# Editing a nanobody against the NrdR ATP-cone domain

The target is the ATP-cone domain of the transcriptional repressor NrdR from Bifidobacterium animalis subsp. lactis: LLVKKRSGNVEQFDRNKVIAGVRKACQGRPIHEDDLKRLGQQVEEDLRARGVAQVPSDEVGKAILRPLKDLDEVAYLRFASVYQNFEDLED

The starting nanobody, numbered sequentially along its chain: QVQLVESGGGVVQTGDSLMLSCTVSGHISSDYDAGWFRQTPRKQREFVAAIADFLDFVIYGNSVKGRFTVSRDNAKNMVYLRMNSLKPEDTAVYFCAVLTRPFQNLRSPETYNYWGQGTQVTVSS

Here is the predicted structure of the unmutated complex.
């Protein structure tokens, strides 16, 4: 599974990058590493279930929102505030 | 400890393209977010564009959307701003900035830790 960034770069999907980014959003929250691992697995399963070889990076970010909201609403709001700005991008 | 140097500014005509570069050097890890801001003498610093460390997500200010493109090359610690279809209202000093704290508001200049000295872009009619 490949991720196409808006910069034009393409890289392999790496669930550890998802986990690392979410961990930063969870700073100071009562979140365990097992929760982050489970979230990373859920995101990967969602993306792979779409049956495509390549996804845009914004679709990876969108796939994080629901599992993160279910996990911790404060971390979700931190993450979503960045992603709400990304919703305005049409390129 | 961290230095940002903009280059590529100049005087151009309406409709021209220009590419700005920002060299990021010093004691910094590669997981920073980067932004471009611009300022005229009469106005506060205006958000232009940003690129996040996480998945290289990009955001643009409304006045430049569809015309400008932000990108980066982490191997060279370079951040770029490609400016197409330039207008006289794009005339400003353009600053690059770097944010090392995670998940901050990329549109707000107050969140950025490090700033360049700026490069002048002047668009003539």
């Amino acid at each position: 599974l490949l991720v196409k960034k808006r910069s034009g770069n393409v890289e392999q999907f790496d669930r550890n990058k998802v986990i690392a980014g979410v961990r930063k959003a969870c700073q100071g929250r009562p979140i365990h590493e097992d929760d982050l691992k489970r979230l990373g697995q859920q995101v990967e399963e969602d993306l792979r279930a779409r049956g495509v070889a390549q996804v845009p990076s914004d679709e990876v970010g969108k796939a994080i929102l629901r599992p993160l909201k279910d996990l911790d609403e404060v971390a979700y709001l931190r993450f979503a505030s960045v992603y709400q700005n990304f919703e305005d991008l049409e390129d | 400890q961290v230095q940002l140097v903009e280059s590529g500014g100049g005087v151009v005509q309406t409709g021209d393209s220009l590419m700005l570069s920002c060299t990021v050097s010093g004691h910094i890890s590669s997981d920073y977010d980067a932004g471009w801001f611009r300022q005229t003498p009469r106005k506060q610093r205006e958000f232009v564009a940003a690129i996040a460390d996480f998945l290289d997500f990009v955001i643009y200010g409304n006045s430049v959307k569809g015309r400008f493109t932000v990108s980066r090359d982490n191997a060279k610690n370079m951040v770029y701003l490609r400016m197409n279809s330039l207008k006289p209202e794009d005339t400003a000093v353009y600053f690059c900035a770097v944010l090392t704290r995670p998940f901050q508001n990329l549109r707000s200049p107050e969140t950025y830790n490090y700033w360049g000295q700026g490069t002048q872009v002047t668009v003539s009619s």

All structures and effects on binding are computed estimates, and none has been tested by experiment.

## L55 to F, V58 to F, F103 to Y, R107 to G

What happens when the binder takes L to F at position 55 and V to F at 58 in CDR2, plus F to Y at 103 and R to G at 107 in CDR3? Predicted affinity decreases. Neither design docks convincingly, so contacts cannot explain the loss. The starting design remains the parent, the best so far, on which the next step builds.

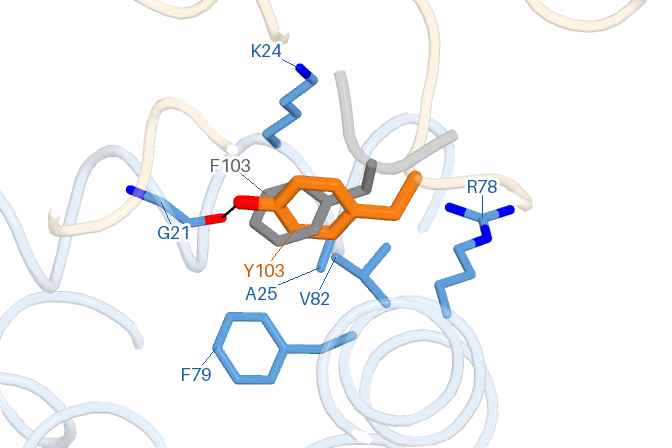
F to Y at position 103, with the old side chain gray, the new one orange, and target residues including K24, R78 and F79 blue. Dashes in these pictures mark polar contacts in a single prediction; a bond that most other predictions lack is treated as absent in the text.

## F103 to P

How does F to P at position 103 fare alone? It scores about level with the parent and is not kept. Proline removes an aromatic ring and restricts the CDR3 backbone, but without a reliable pose for either design, the tie says little about this site.

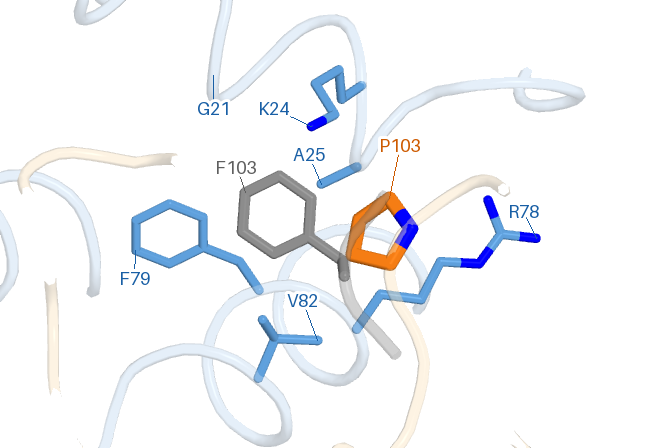
F to P at position 103, with target K24, A25, R78 and F79.

## D53 to W

What does D to W at position 53, in CDR2, do? Predicted affinity increases, and this variant becomes the parent. The binder now settles into a defined pose, with W53 against target K24. Lysine carries a long hydrocarbon stem beneath its charge, and a broad indole ring probably covers that stem better than a short aspartate can.

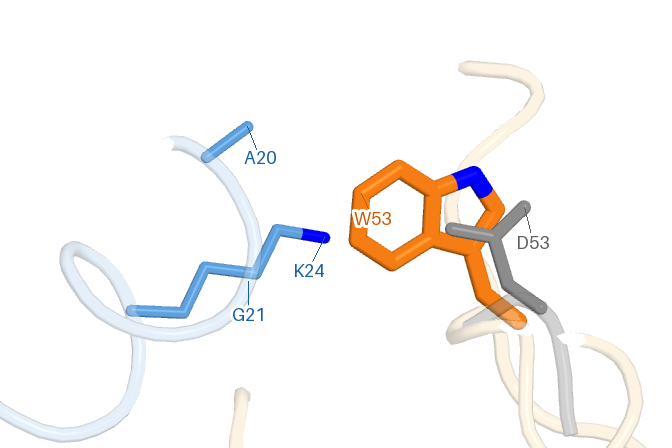
D to W at position 53, with target A20, G21 and K24.

## N105 to P

And N to P at position 105, in CDR3? Predicted affinity is essentially unchanged, so the parent stays. Neither residue keeps a lasting contact with the target, and the loop seems to accept proline here without profiting from it.

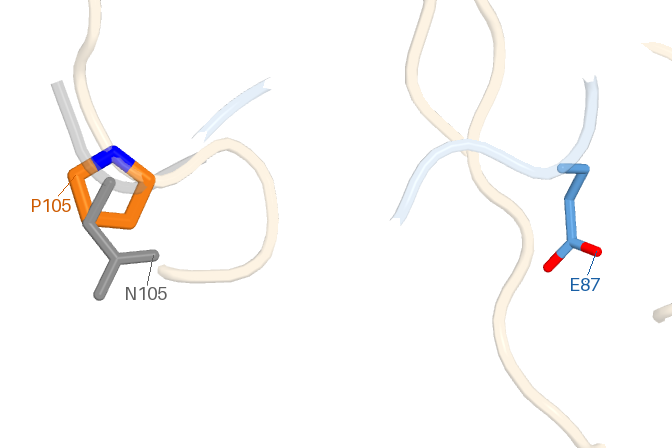
N to P at position 105, with target E87.

## F103 to V

What follows from F to V at position 103, in CDR3? The variant scores below the parent and is dropped. Binder F103 lies against target K24, A25, R78, F79 and V82, a patch spanning two helices, whereas the valine variant has no dependable pose. This parent may need the ring's reach to hold CDR3 on that patch.

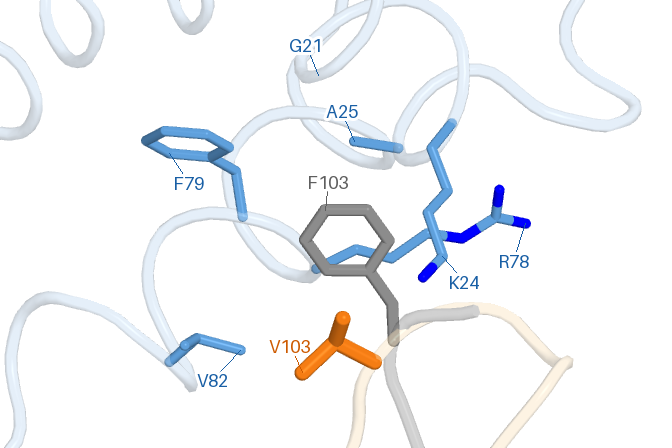
F to V at position 103, with target K24, R78, F79 and V82.

## L55 to N, D56 to T, I59 to Y, R107 to H

Suppose CDR2 takes L to N at position 55, D to T at 56 and I to Y at 59, while CDR3 takes R to H at 107: what then? Predicted affinity decreases sharply, and the parent stands.

In the parent, L55 rests on target V60, D56 meets target K5, I59 grazes target V82 and N85, and R107 forms a salt bridge with target E87. The variant cannot be placed reliably. Making a hydrophobic contact polar and weakening a charge pair could both hurt, but neither effect is isolated.

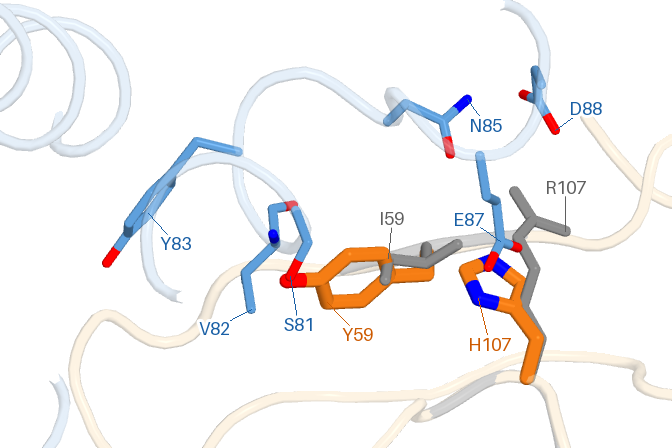
I to Y at position 59 and R to H at 107, overlaid on the parent's pose, with target V82, N85 and E87.

## L55 to I, F57 to E

Where do two CDR2 replacements, L to I at position 55 and F to E at 57, leave the design? It scores far below the parent and is discarded. Binder L55 touches target V60, and binder F57 covers target S57, G61 and Y83; afterward, no clear pose remains. A carboxylate on that uncharged surface is plausibly costly, though isoleucine's different branching may also matter.

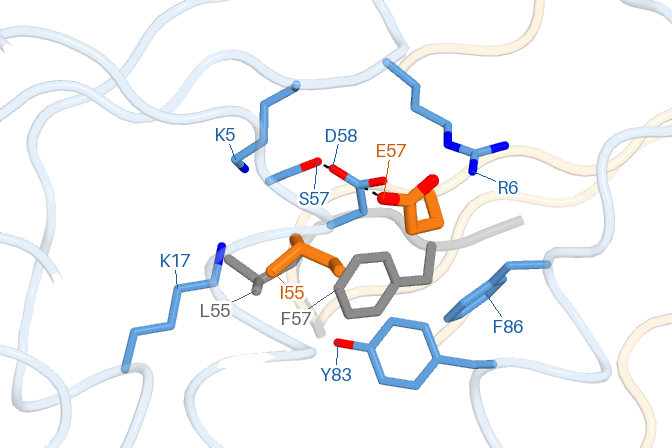
F to E at position 57 and L to I at 55, with target K17, S57 and Y83.

## D56 to N, P102 to T, F103 to Y, N105 to R

What about D to N at position 56 in CDR2, with P to T at 102, F to Y at 103 and N to R at 105 in CDR3? There is a large decrease in predicted affinity, and none is kept.

The parent's D56 sits against target K5, its P102 brushes target K24 and Q27, its F103 occupies the two-helix patch, and its N105 has no regular partner. The variant's placement is uncertain. Lost charge near K5 or an added hydroxyl in the patch might contribute, but the replacements cannot be separated.

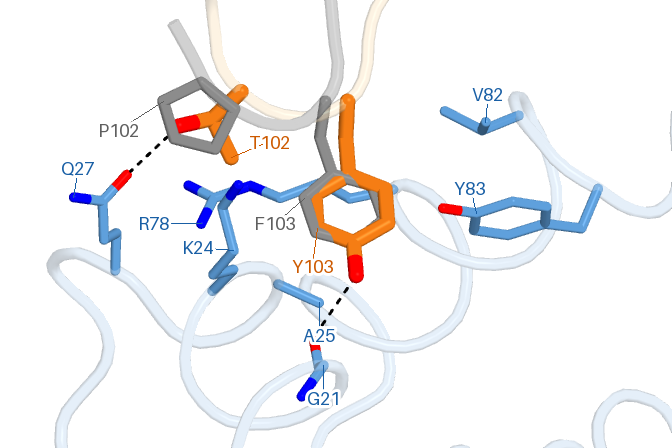
F to Y at position 103 and P to T at 102, with target K24, Q27 and R78.

## F57 to P, P102 to E

What comes of F to P at position 57 in CDR2, together with P to E at 102 in CDR3? The pair scores above the parent and is carried forward. Binder P57 lies against target V82, Y83 and F86, while E102 engages target K24 and Q27 more fully than proline does.

The whole binder also moves. Its D33 takes over from D31 in a salt bridge to target K24, and its F54 gains contact with target K17 and a backbone hydrogen bond to target Y83. Binder F103 leaves target F79. The benefit may lie in this new seating, and neither replacement can claim it alone.

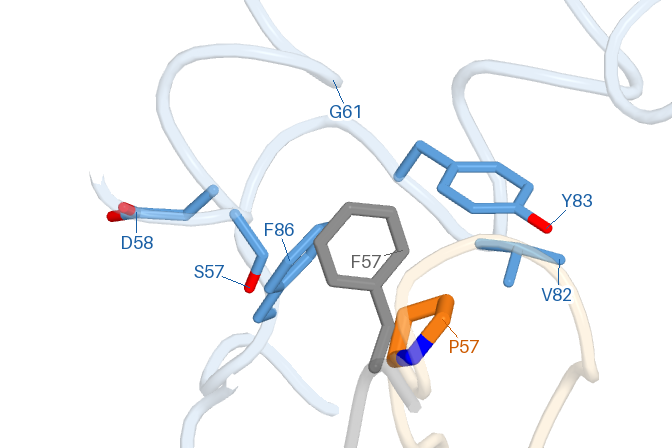
F to P at position 57, with target V82, Y83 and F86.

## R101 to D

How does the design respond to R to D at position 101, in CDR3? Predicted affinity decreases steeply, so R101 stays. Neither side chain holds a target contact, yet the pose changes. The salt bridge to target K24 returns from binder D33 to D31, F54 loses its hydrogen bond to target Y83, and binder I59 and L106 replace L55 against target F86. In this parent, the charge reversal seems to act indirectly, undoing part of the new seating.

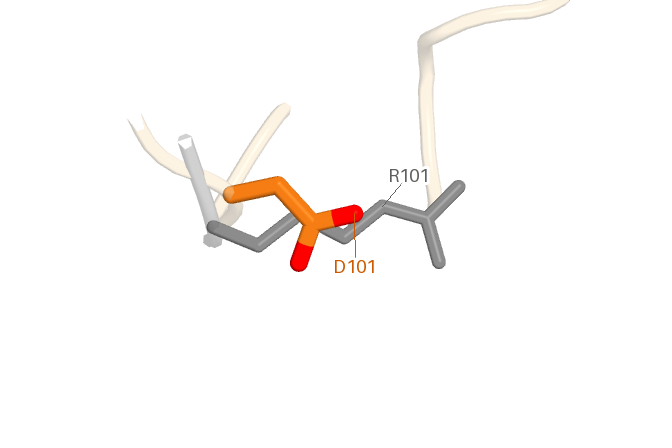
R to D at position 101, with the parent overlaid on the new pose and no target residue near enough to draw.

## V58 to L

What is the effect of V to L at position 58, in CDR2? Predicted affinity increases, giving a new parent. Valine only skims target F86 and D88, whereas leucine rests against target L89. The extra carbon probably supplies the reach for a proper hydrophobic contact.

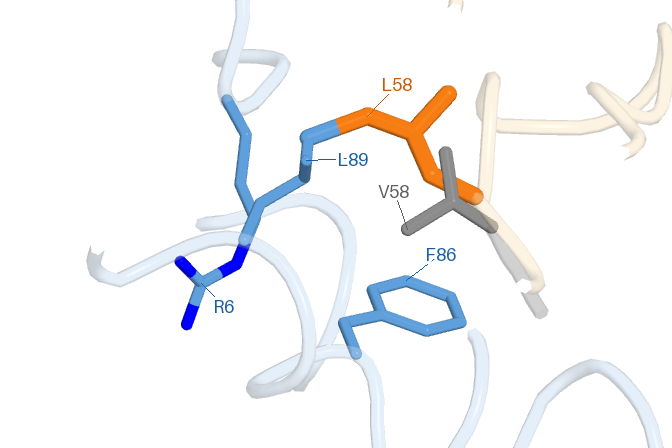
V to L at position 58, with target R6, F86 and L89.

## F54 to Y, P57 to V, F103 to L, Q104 to F

What if CDR2 takes F to Y at position 54 and P to V at 57, and CDR3 takes F to L at 103 and Q to F at 104? The result scores far below the parent and is set aside.

Binder F54 nestles among target K17, V18, G21, I64, F79 and Y83. Binder P57 meets target V82, Y83 and F86, Q104 leans on target R78, and F103 both covers its patch and shares a backbone hydrogen bond with target K24. The variant has no trustworthy pose. A hydroxyl may suit F54's largely nonpolar surroundings poorly, but any of these replacements could be responsible.

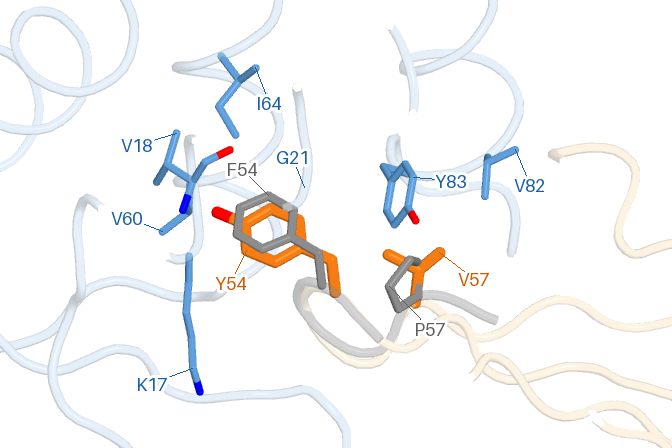
F to Y at position 54 and P to V at 57, with target V18, I64 and Y83.

## L58 to V, N105 to P

How do L to V at position 58 in CDR2 and N to P at 105 in CDR3 fare together? Predicted affinity decreases greatly, and the parent is retained. Valine gives up target L89 for glancing contact with target R6 and F86, while position 105 still has no steady partner.

The binder shifts, gaining a backbone hydrogen bond from L55 to target S57 but losing the D33 salt bridge to target K24 and the contacts of P57 and I59 with target V82. Reversing the helpful leucine replacement is a likely cause, though proline may add to the loss.

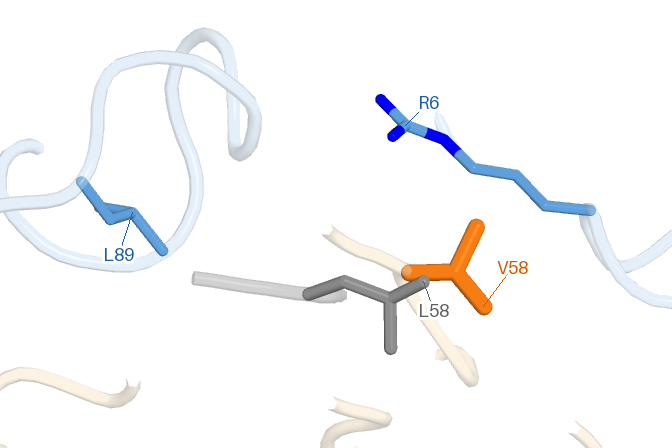
L to V at position 58, with target R6 and L89.

## D56 to E, R101 to D, F103 to V, N105 to P

What results from D to E at position 56 in CDR2, plus R to D at 101, F to V at 103 and N to P at 105 in CDR3? This combination scores above the parent and takes its place.

Binder E56 preserves the salt bridge with target K5, and D101 lightly touches target K24 and Q27. V103 still meets target K24, A25 and R78, though it loses V82 and the backbone hydrogen bond to K24. P105 now rests on target S81. Elsewhere, binder W53 leaves target K24, and P57 and I59 leave target V82.

These contacts do not readily explain the gain. Tried singly on earlier parents, D101 and V103 lower predicted affinity and P105 makes no difference, so their effects appear to depend on the surrounding sequence.

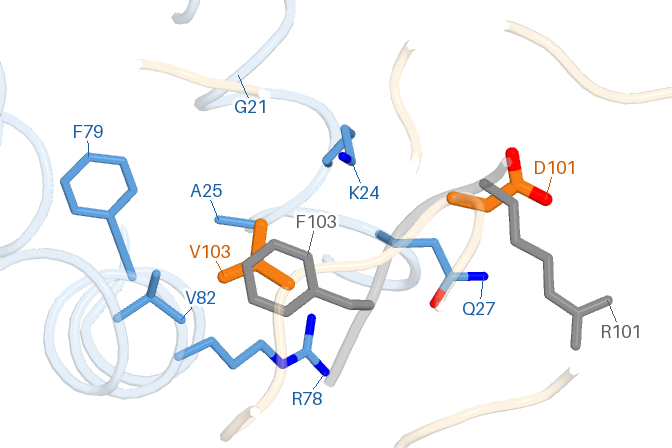
F to V at position 103 and R to D at 101, with target K24, A25, Q27 and R78.

## V103 to R

What does V to R at position 103, in CDR3, bring? Predicted affinity decreases by a wide margin, and valine stays. Arginine loses target K24 and A25, touching only R78, and binder P105 comes away from target S81. A long, positive side chain is probably ill suited to a patch flanked by lysine and arginine.

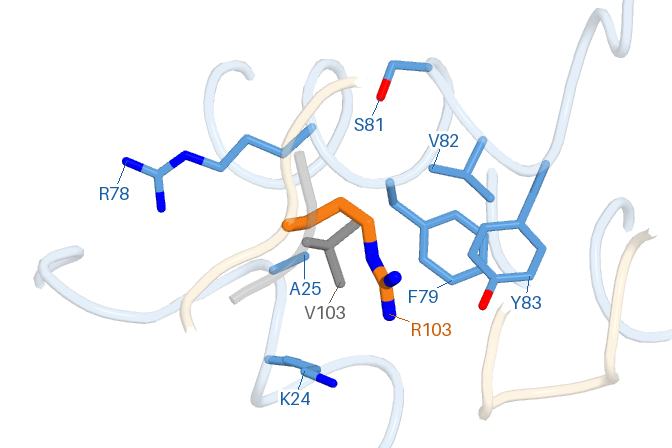
V to R at position 103, with target K24, A25, R78 and S81.

## L55 to M

How does L to M at position 55, in CDR2, compare? It scores below the parent and is not adopted. Both side chains touch target S57 and V60, but methionine trades target Y83 for K17. Leucine's branched shape may fit here more snugly than a flexible chain of similar size.

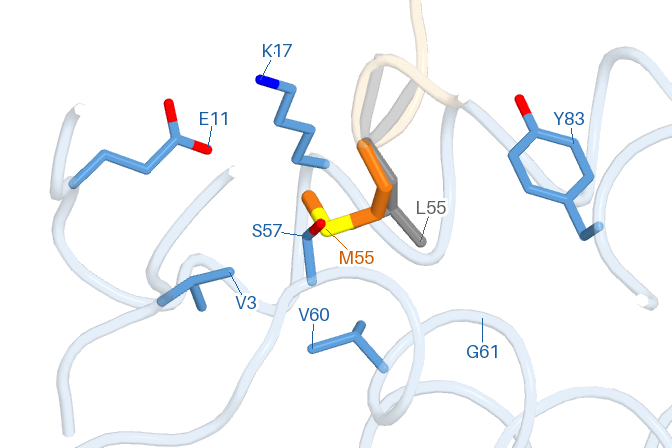
L to M at position 55, with target K17, S57, V60 and Y83.

## P57 to R

And what of P to R at position 57, in CDR2? Predicted affinity decreases sharply, so proline remains. Arginine keeps proline's contact with target Y83, adds a salt bridge to target D58, and both touches target V82 and hydrogen-bonds to its backbone. However, it also approaches the positive target R6. Binder A52 gains target Y83, while W53 loses target K17. Charge repulsion and the loss of proline's rigidity may outweigh the added interactions.

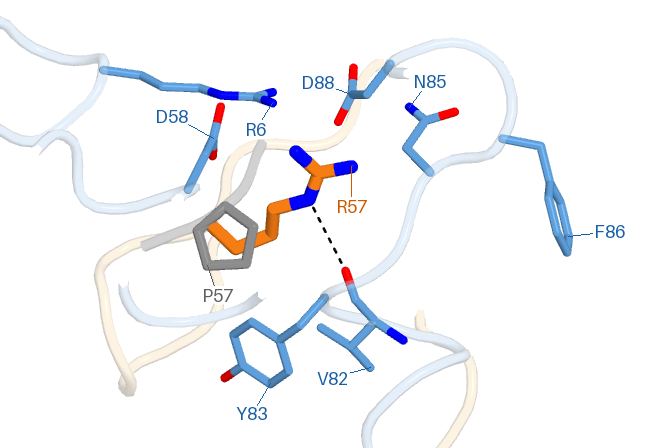
P to R at position 57, with target R6, D58, V82 and Y83.

## What this target wants from a binder

The best design carries W53, E56, P57, L58, D101, E102, V103 and P105. It scores far above the starting design, and its interface is modeled with confidence.

Its sequence is: QVQLVESGGGVVQTGDSLMLSCTVSGHISSDYDAGWFRQTPRKQREFVAAIAWFLEPLIYGNSVKGRFTVSRDNAKNMVYLRMNSLKPEDTAVYFCAVLTDEVQPLRSPETYNYWGQGTQVTVSS

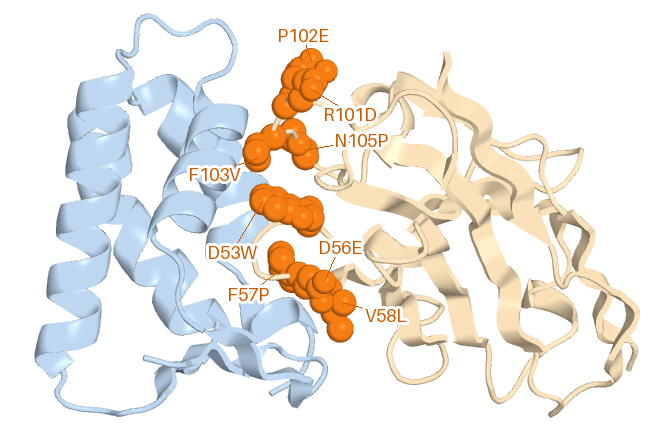
The final complex, with the target pale blue, the binder pale orange, and side chains that differ from the start as orange spheres.

The predictions favor a hydrophobic center supplied by CDR2. Binder F54 sits among target V18, G21, I64, F79 and Y83, with a backbone hydrogen bond to Y83. Beside it, a large aromatic at 53 covers target K17 and A20, leucine at 55 meets target S57, V60 and Y83, and proline at 57 also rests on Y83. Leucine is favored over valine at 58, although its contact with target L89 is not evident in the final model.

Around this center, the models favor acidic side chains facing the target's lysines: binder D33 pairs with K24, and E56 with K5. Hydrogen bonds involving the backbone link binder D31 to target K24 and framework K65 to target D88. In CDR3, a nonpolar residue at 103 covers target K24, A25 and R78, with its preferred size apparently depending on context, while E102, P105 and L106 meet target Q27, S81 and V82, respectively.

The predictions disfavor arginine at 57 or 103, near the target's own positive charges, and methionine at 55. More polar residues at 54 and 55, and glutamate at 57, also look risky, though that evidence comes only from combined replacements. Above all, they favor combinations that preserve the binder's seating, with D33 paired to target K24 and F54 held against target Y83.